Student: The starting design is a 63-residue minibinder: ERVYYRFRGGFLTLEFEDGDSDKLRLDRGPDIRDDRREIDVRYSADGNRDDLRRVRAYRLDDR

Its target is the 16S rRNA methyltransferase RsmD from Candidatus Epulonipiscium: MRVIGGTRRGTKLQSLEGETTRPTTDRIKETLFNMINFDLPECTFLDLFSGSGSIGIEALSRGAKEAIFVEKDKEAFQIIRKNIEKTRLQENSIVHNREVEKVFKMLSKKEFDVIFMDPPYHYENIEDILYKIVENNILAKDGKIIIENSSDALPVKCNKLKIVREKVFRTTTLTFWEKI

How do they sit together?

Tutor: All structures and outcomes here are computed, not measured. The binder's third strand pairs with a target strand: Ser21, Lys23 and Arg25 make backbone hydrogen bonds to the target's Val168, Glu166 and Val164. A binder loop also reaches the target's helical Asn34 and Met35.

Student: What does the first step, D22T/K23R/R25A/A45E, do?

Tutor: The binder's Asp22 forms salt bridges with the target's Arg165 and Lys167, whose side chains Ala45's backbone also bonds to. Lys23 and Arg25 pair with the strand. Computed binding goes down, with no reliable pose. Losing those salt bridges may contribute.

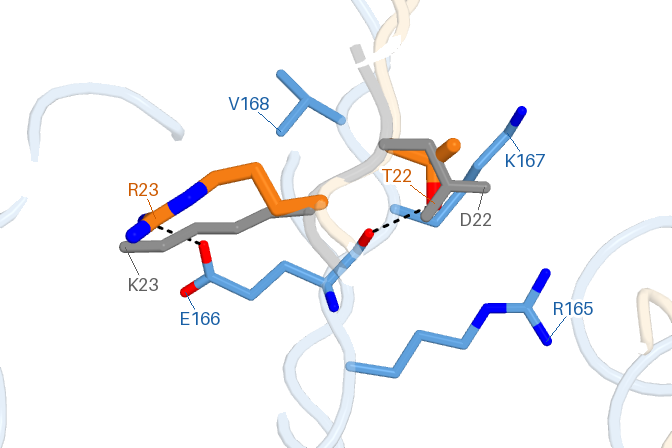
D22T and K23R by target Arg165, Glu166, Lys167 and Val168, with old side chains gray, new ones orange and target residues blue. Each close-up shows one of several predicted models, with close polar atoms joined by dashes; a bond that most other predictions lack is treated as absent in the text.

Student: And F11L alone?

Tutor: Phe11, on the binder's second strand, only grazes the target's Ile163. The swap is predicted to impair binding and leaves placement uncertain. Perhaps the ring supports the binder's fold.

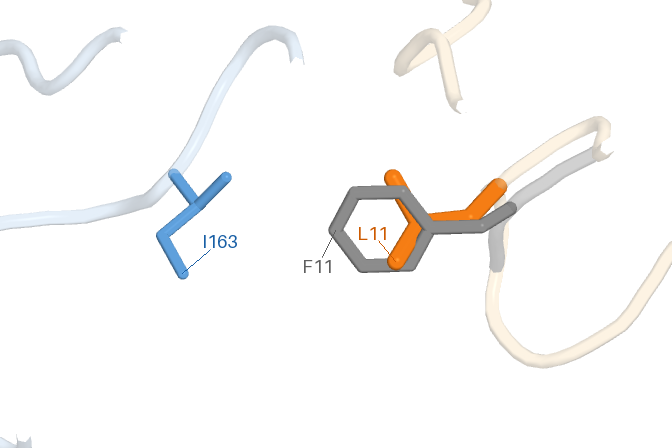
F11L beside target Ile163.

Student: What about S21L/K23R/D50R?

Tutor: Ser21 and Lys23 contribute backbone pairing, while the loop residue Asp50 has no lasting contact. Predicted affinity is higher, so this becomes the parent sequence. Leu21 now rests against the target's Val168, Arg23 forms a salt bridge with Glu166, and Arg50 brushes Phe38. The binder's Asp18 also pairs with Arg27. Adding complementary side chains over intact strand pairing probably helps, though no swap is isolated.

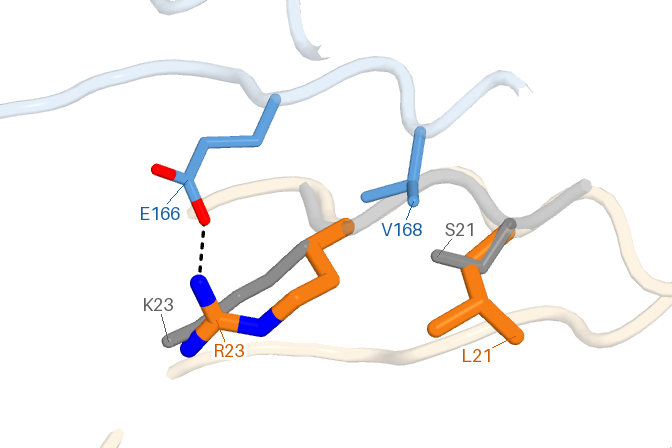
K23R and S21L with target Glu166 and Val168.

Student: Next comes D22E/R25L/A45S/R50E.

Tutor: Asp22 holds its salt bridges, Arg25 lies against the target's Lys162 and Val164 and bonds to Ile163's backbone, Ala45 bonds to Lys167, and Arg50 skims Phe38. This variant is much less likely to bind, by the model, and has no dependable pose. Leucine cannot make side-chain hydrogen bonds as arginine does, which is one possible cause.

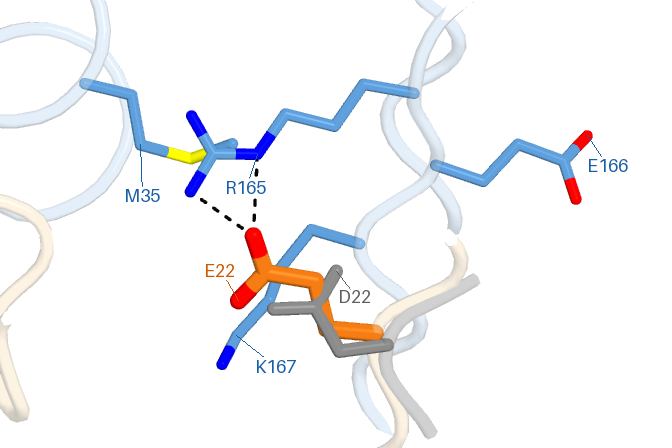
D22E near target Met35, Arg165, Glu166 and Lys167.

Student: How does G29V/R49P fare?

Tutor: Both sit in binder loops, without steady target contact. The pair is predicted to stabilize the complex and is kept. Neither new residue engages the target, but the binder's Arg28 now meets Val164 and forms a salt bridge with Glu178, despite the positive Lys162 nearby. Stiffer loops might explain it.

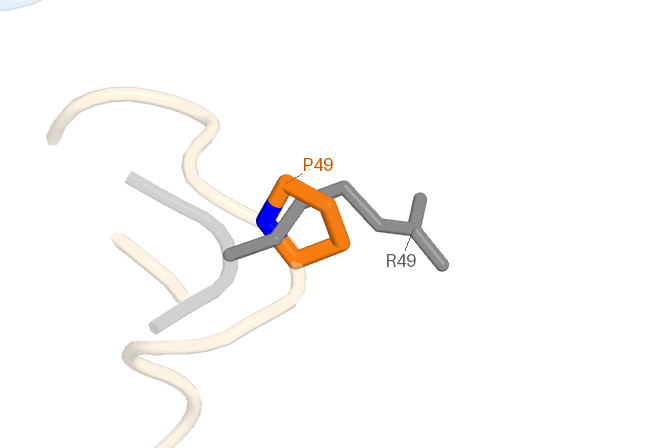
R49P, with no target residue close enough to draw.

Student: And A45L?

Tutor: Ala45's backbone bonds to the target's Arg165 and Lys167. Computed binding goes up, and the swap stays. Leu45 itself has no stable contact, and the binder's Ser44 and Asp20 let go of Arg165 and Phe169. However, Tyr43 bonds to Lys167, Asp46 trades packing on Asn34 for a backbone hydrogen bond, and Arg50 settles against Phe38. The benefit seems to come from a rearranged loop.

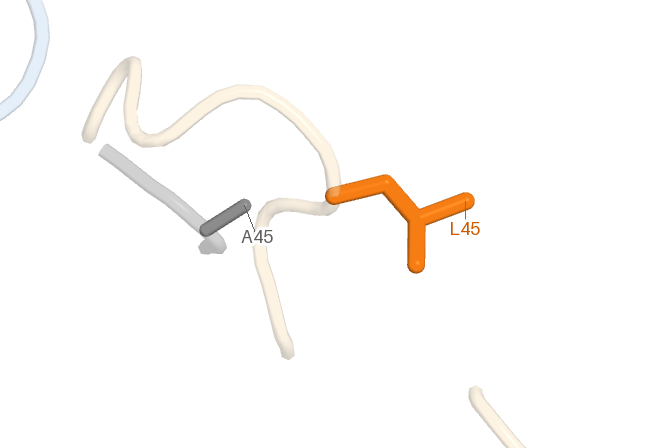
A45L, with the old binder overlaid on the new pose and no target residue close enough to draw.

Student: What happens with P49K?

Tutor: By now Pro49 leans on the target's Phe38. Predicted affinity is lower, so proline remains. Lys49 gives up that contact and approaches the target's Lys144, suggesting charge repulsion on top of lost packing.

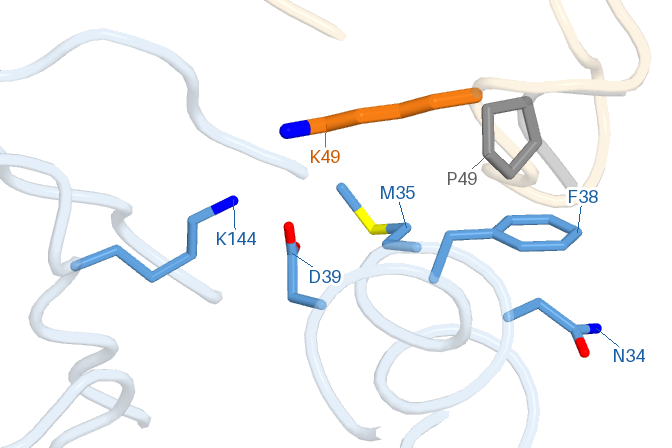
P49K among target Asn34, Met35, Phe38, Asp39 and Lys144.

Student: What about G9N?

Tutor: Gly9 is in a binder loop that has no steady contact at this position. Computed binding is essentially unchanged, and the parent sequence stands. Asn9 also stays clear of the target, though Pro49 picks up Met35.

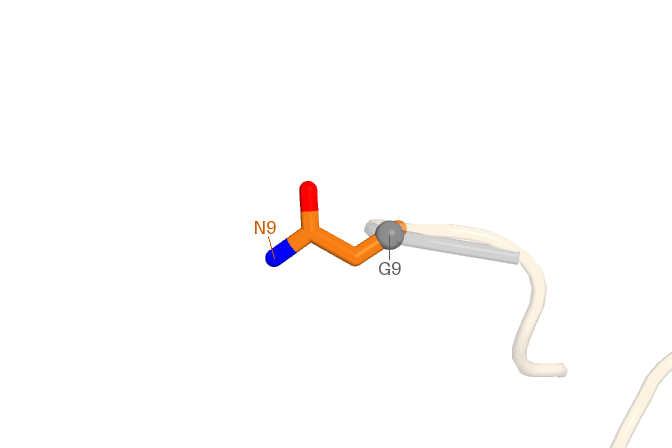
G9N, with no target residue near enough to show.

Student: And R8E/G9N/G47Y/R53K?

Tutor: Of these, only Gly47 reaches the target, lightly, at Asn34 and Met35. The combination is predicted to improve binding and becomes the parent sequence. Tyr47 nestles against the target's Thr31, Met35 and Lys167, making a backbone hydrogen bond with Met35 and another bond to Lys167. That lysine loses its salt bridge to Asp22 and its bond to Tyr43, but gains Leu21's backbone. The other new residues stay off the interface, so tyrosine bridging helix and strand is the likeliest explanation, though unproven.

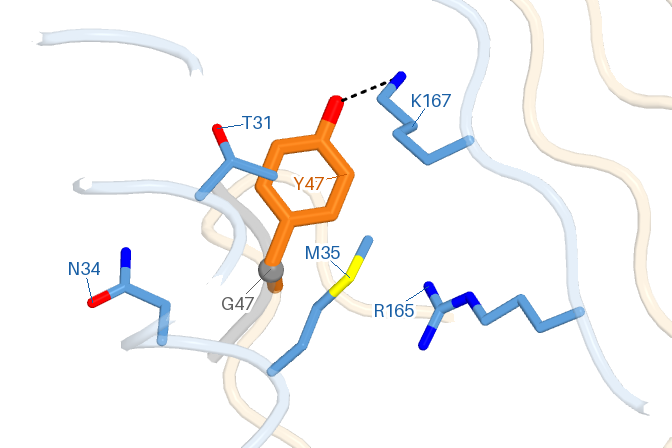
G47Y with target Thr31, Asn34, Met35, Arg165 and Lys167.

Student: What does F16L/R23A/Y43F/N48K do?

Tutor: Arg23 grips the target's Glu166. The rest touch lightly: Phe16 at Lys167, Tyr43 at Arg165, and Asn48 at Asn34 and Phe38. Computed binding goes down sharply, and no convincing pose emerges. Alanine cannot keep the salt bridge, but the other swaps may matter too.

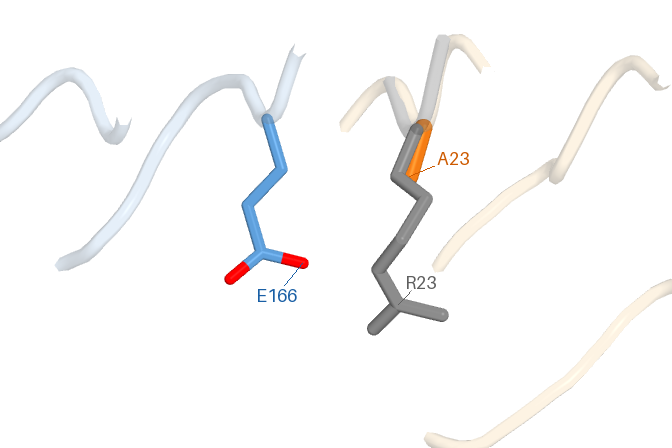
R23A opposite target Glu166.

Student: And L21Y/R23V/S44R?

Tutor: Leu21 covers the target's Val168, Arg23 pairs with Glu166, and Ser44 is free of the target. Predicted affinity is far lower, with the placement unresolved. Valine removes the positive charge, and tyrosine may be too bulky beside Val168.

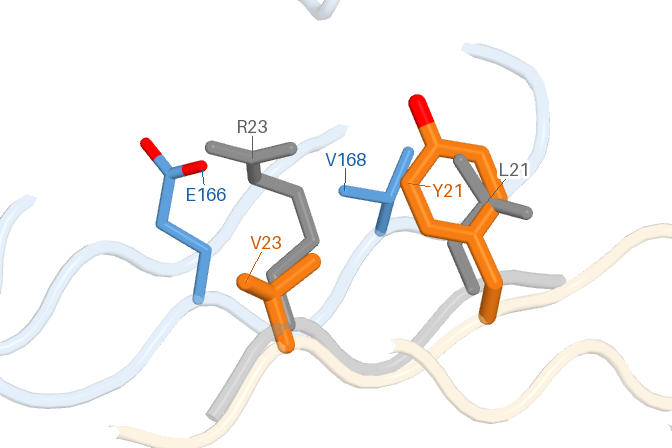
L21Y and R23V by target Glu166 and Val168.

Student: How about F11E/L24E?

Tutor: Phe11 now sits against the target's Ile163, and Leu24 against Arg165. These swaps are predicted to destabilize the complex greatly, leaving no trustworthy pose. Even near an arginine, acids may be poor substitutes for nonpolar packing.

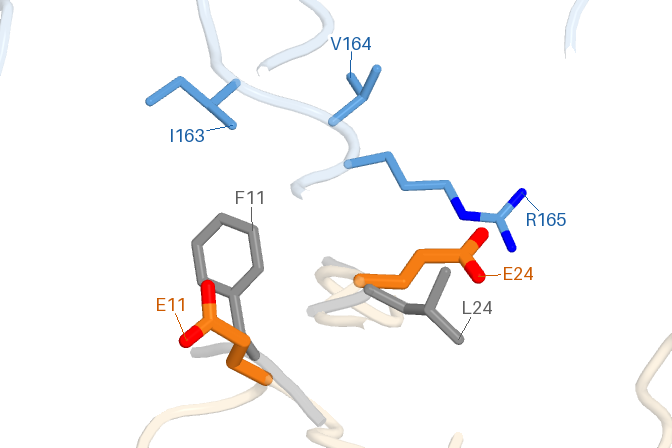
L24E and F11E near target Ile163, Val164 and Arg165.

Student: What of F11Y/L24N/R28D/Y47M?

Tutor: Phe11 and Leu24 supply that same packing, Arg28 pairs with the target's Glu178, and Tyr47 spans helix and strand. By the model, this design is far less likely to bind. Tyr11 and Asn24 gain hydrogen bonds to Ile163's backbone and Arg165, but Asp28 disengages, and Met47 keeps tyrosine's packing without its hydrogen bonds. The binder's Leu21 and Arg25 also lose bonds to Lys167 and Ile163. The losses apparently outweigh the gains.

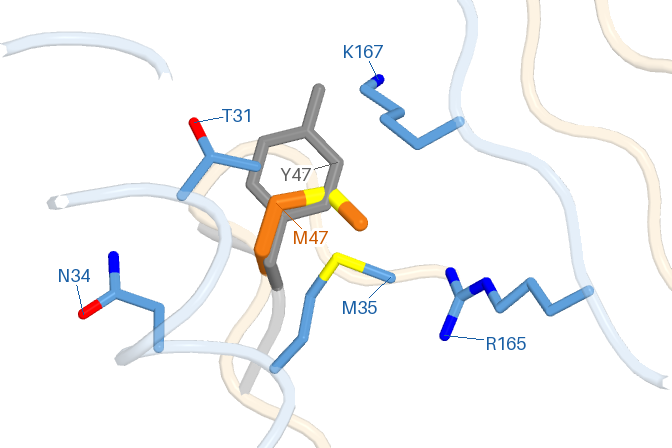
Y47M among target Thr31, Asn34, Met35, Arg165 and Lys167.

Student: And R23L/P49D?

Tutor: Arg23 holds the target's Glu166, and Pro49 rests on Phe38. The pair is predicted to impair binding severely. The binder shifts, putting Leu23 against the target's Phe77, Arg81 and Val95, while Asp49 has no steady partner. Removing both anchors plausibly unseats it.

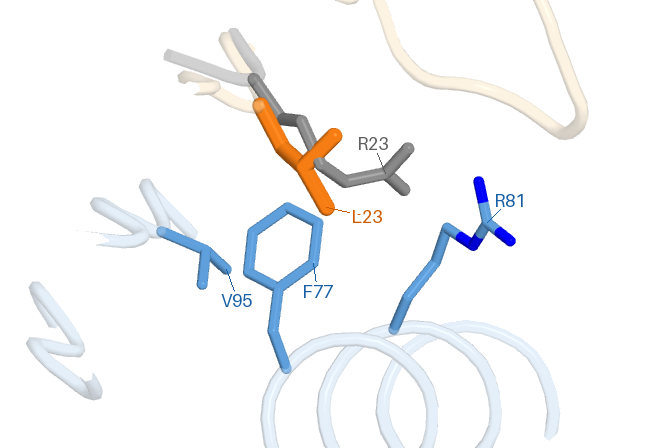
R23L with target Phe77, Arg81 and Val95, the old binder overlaid on the new pose.

Student: What does R23N/R28Y/Y47Q give?

Tutor: Arg23 and Arg28 form salt bridges with the target's Glu166 and Glu178, and Tyr47 lies on Thr31, Met35 and Lys167. Computed binding goes down steeply, without a credible pose. Both charges and the ring vanish together, so their shares cannot be separated.

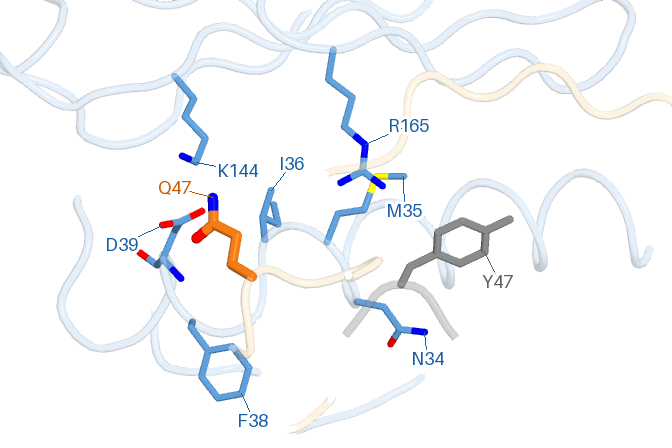
Y47Q, overlaid on the earlier design's pose, near target Asn34, Met35, Ile36, Phe38, Asp39, Lys144 and Arg165.

Student: Which design is best overall?

Tutor: The one from the R8E/G9N/G47Y/R53K step, which also carries S21L/K23R/D50R, G29V/R49P and A45L. Its predicted affinity is far higher than the starting design's, and its modelled interface is confident: ERVYYRFENGFLTLEFEDGDLDRLRLDRVPDIRDDRREIDVRYSLDYNPRDLKRVRAYRLDDR

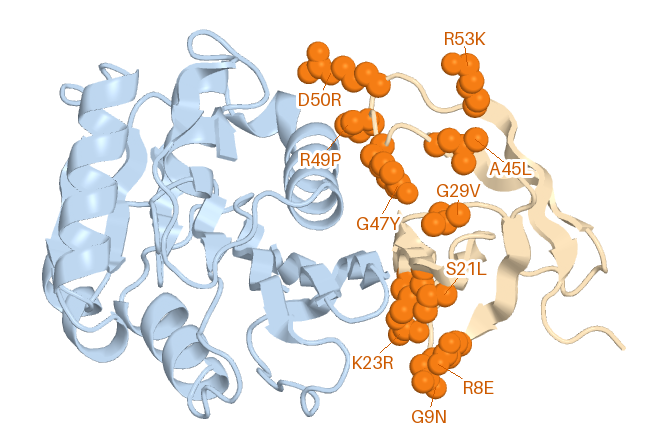
The final complex, target pale blue and binder pale orange, with side chains that differ from the start as orange spheres.

Student: So what does this target want?

Tutor: The predictions favor a binder strand paired along the target's Val164 to Val168, with matching charges around it: binder Arg23 and Arg28 for Glu166 and Glu178, Asp22 for Arg165, and Asp18 and Asp20 for Arg27. They favor nonpolar Phe11, Leu21 and Leu24 against Ile163, Val168 and Arg165, and a long Arg25 over Val164. In the binder's loop, Tyr47 offers a ring and hydrogen bonds between Met35 and Lys167, while Pro49 and Arg50 cover Phe38.

They disfavor shrinking Phe11 to leucine or putting lysine at position 49, near the target's Lys144. Removing the positive charge at binder positions 23 or 28, or replacing Arg25 or Tyr47, also looks unfavorable, although that evidence comes only from combined swaps.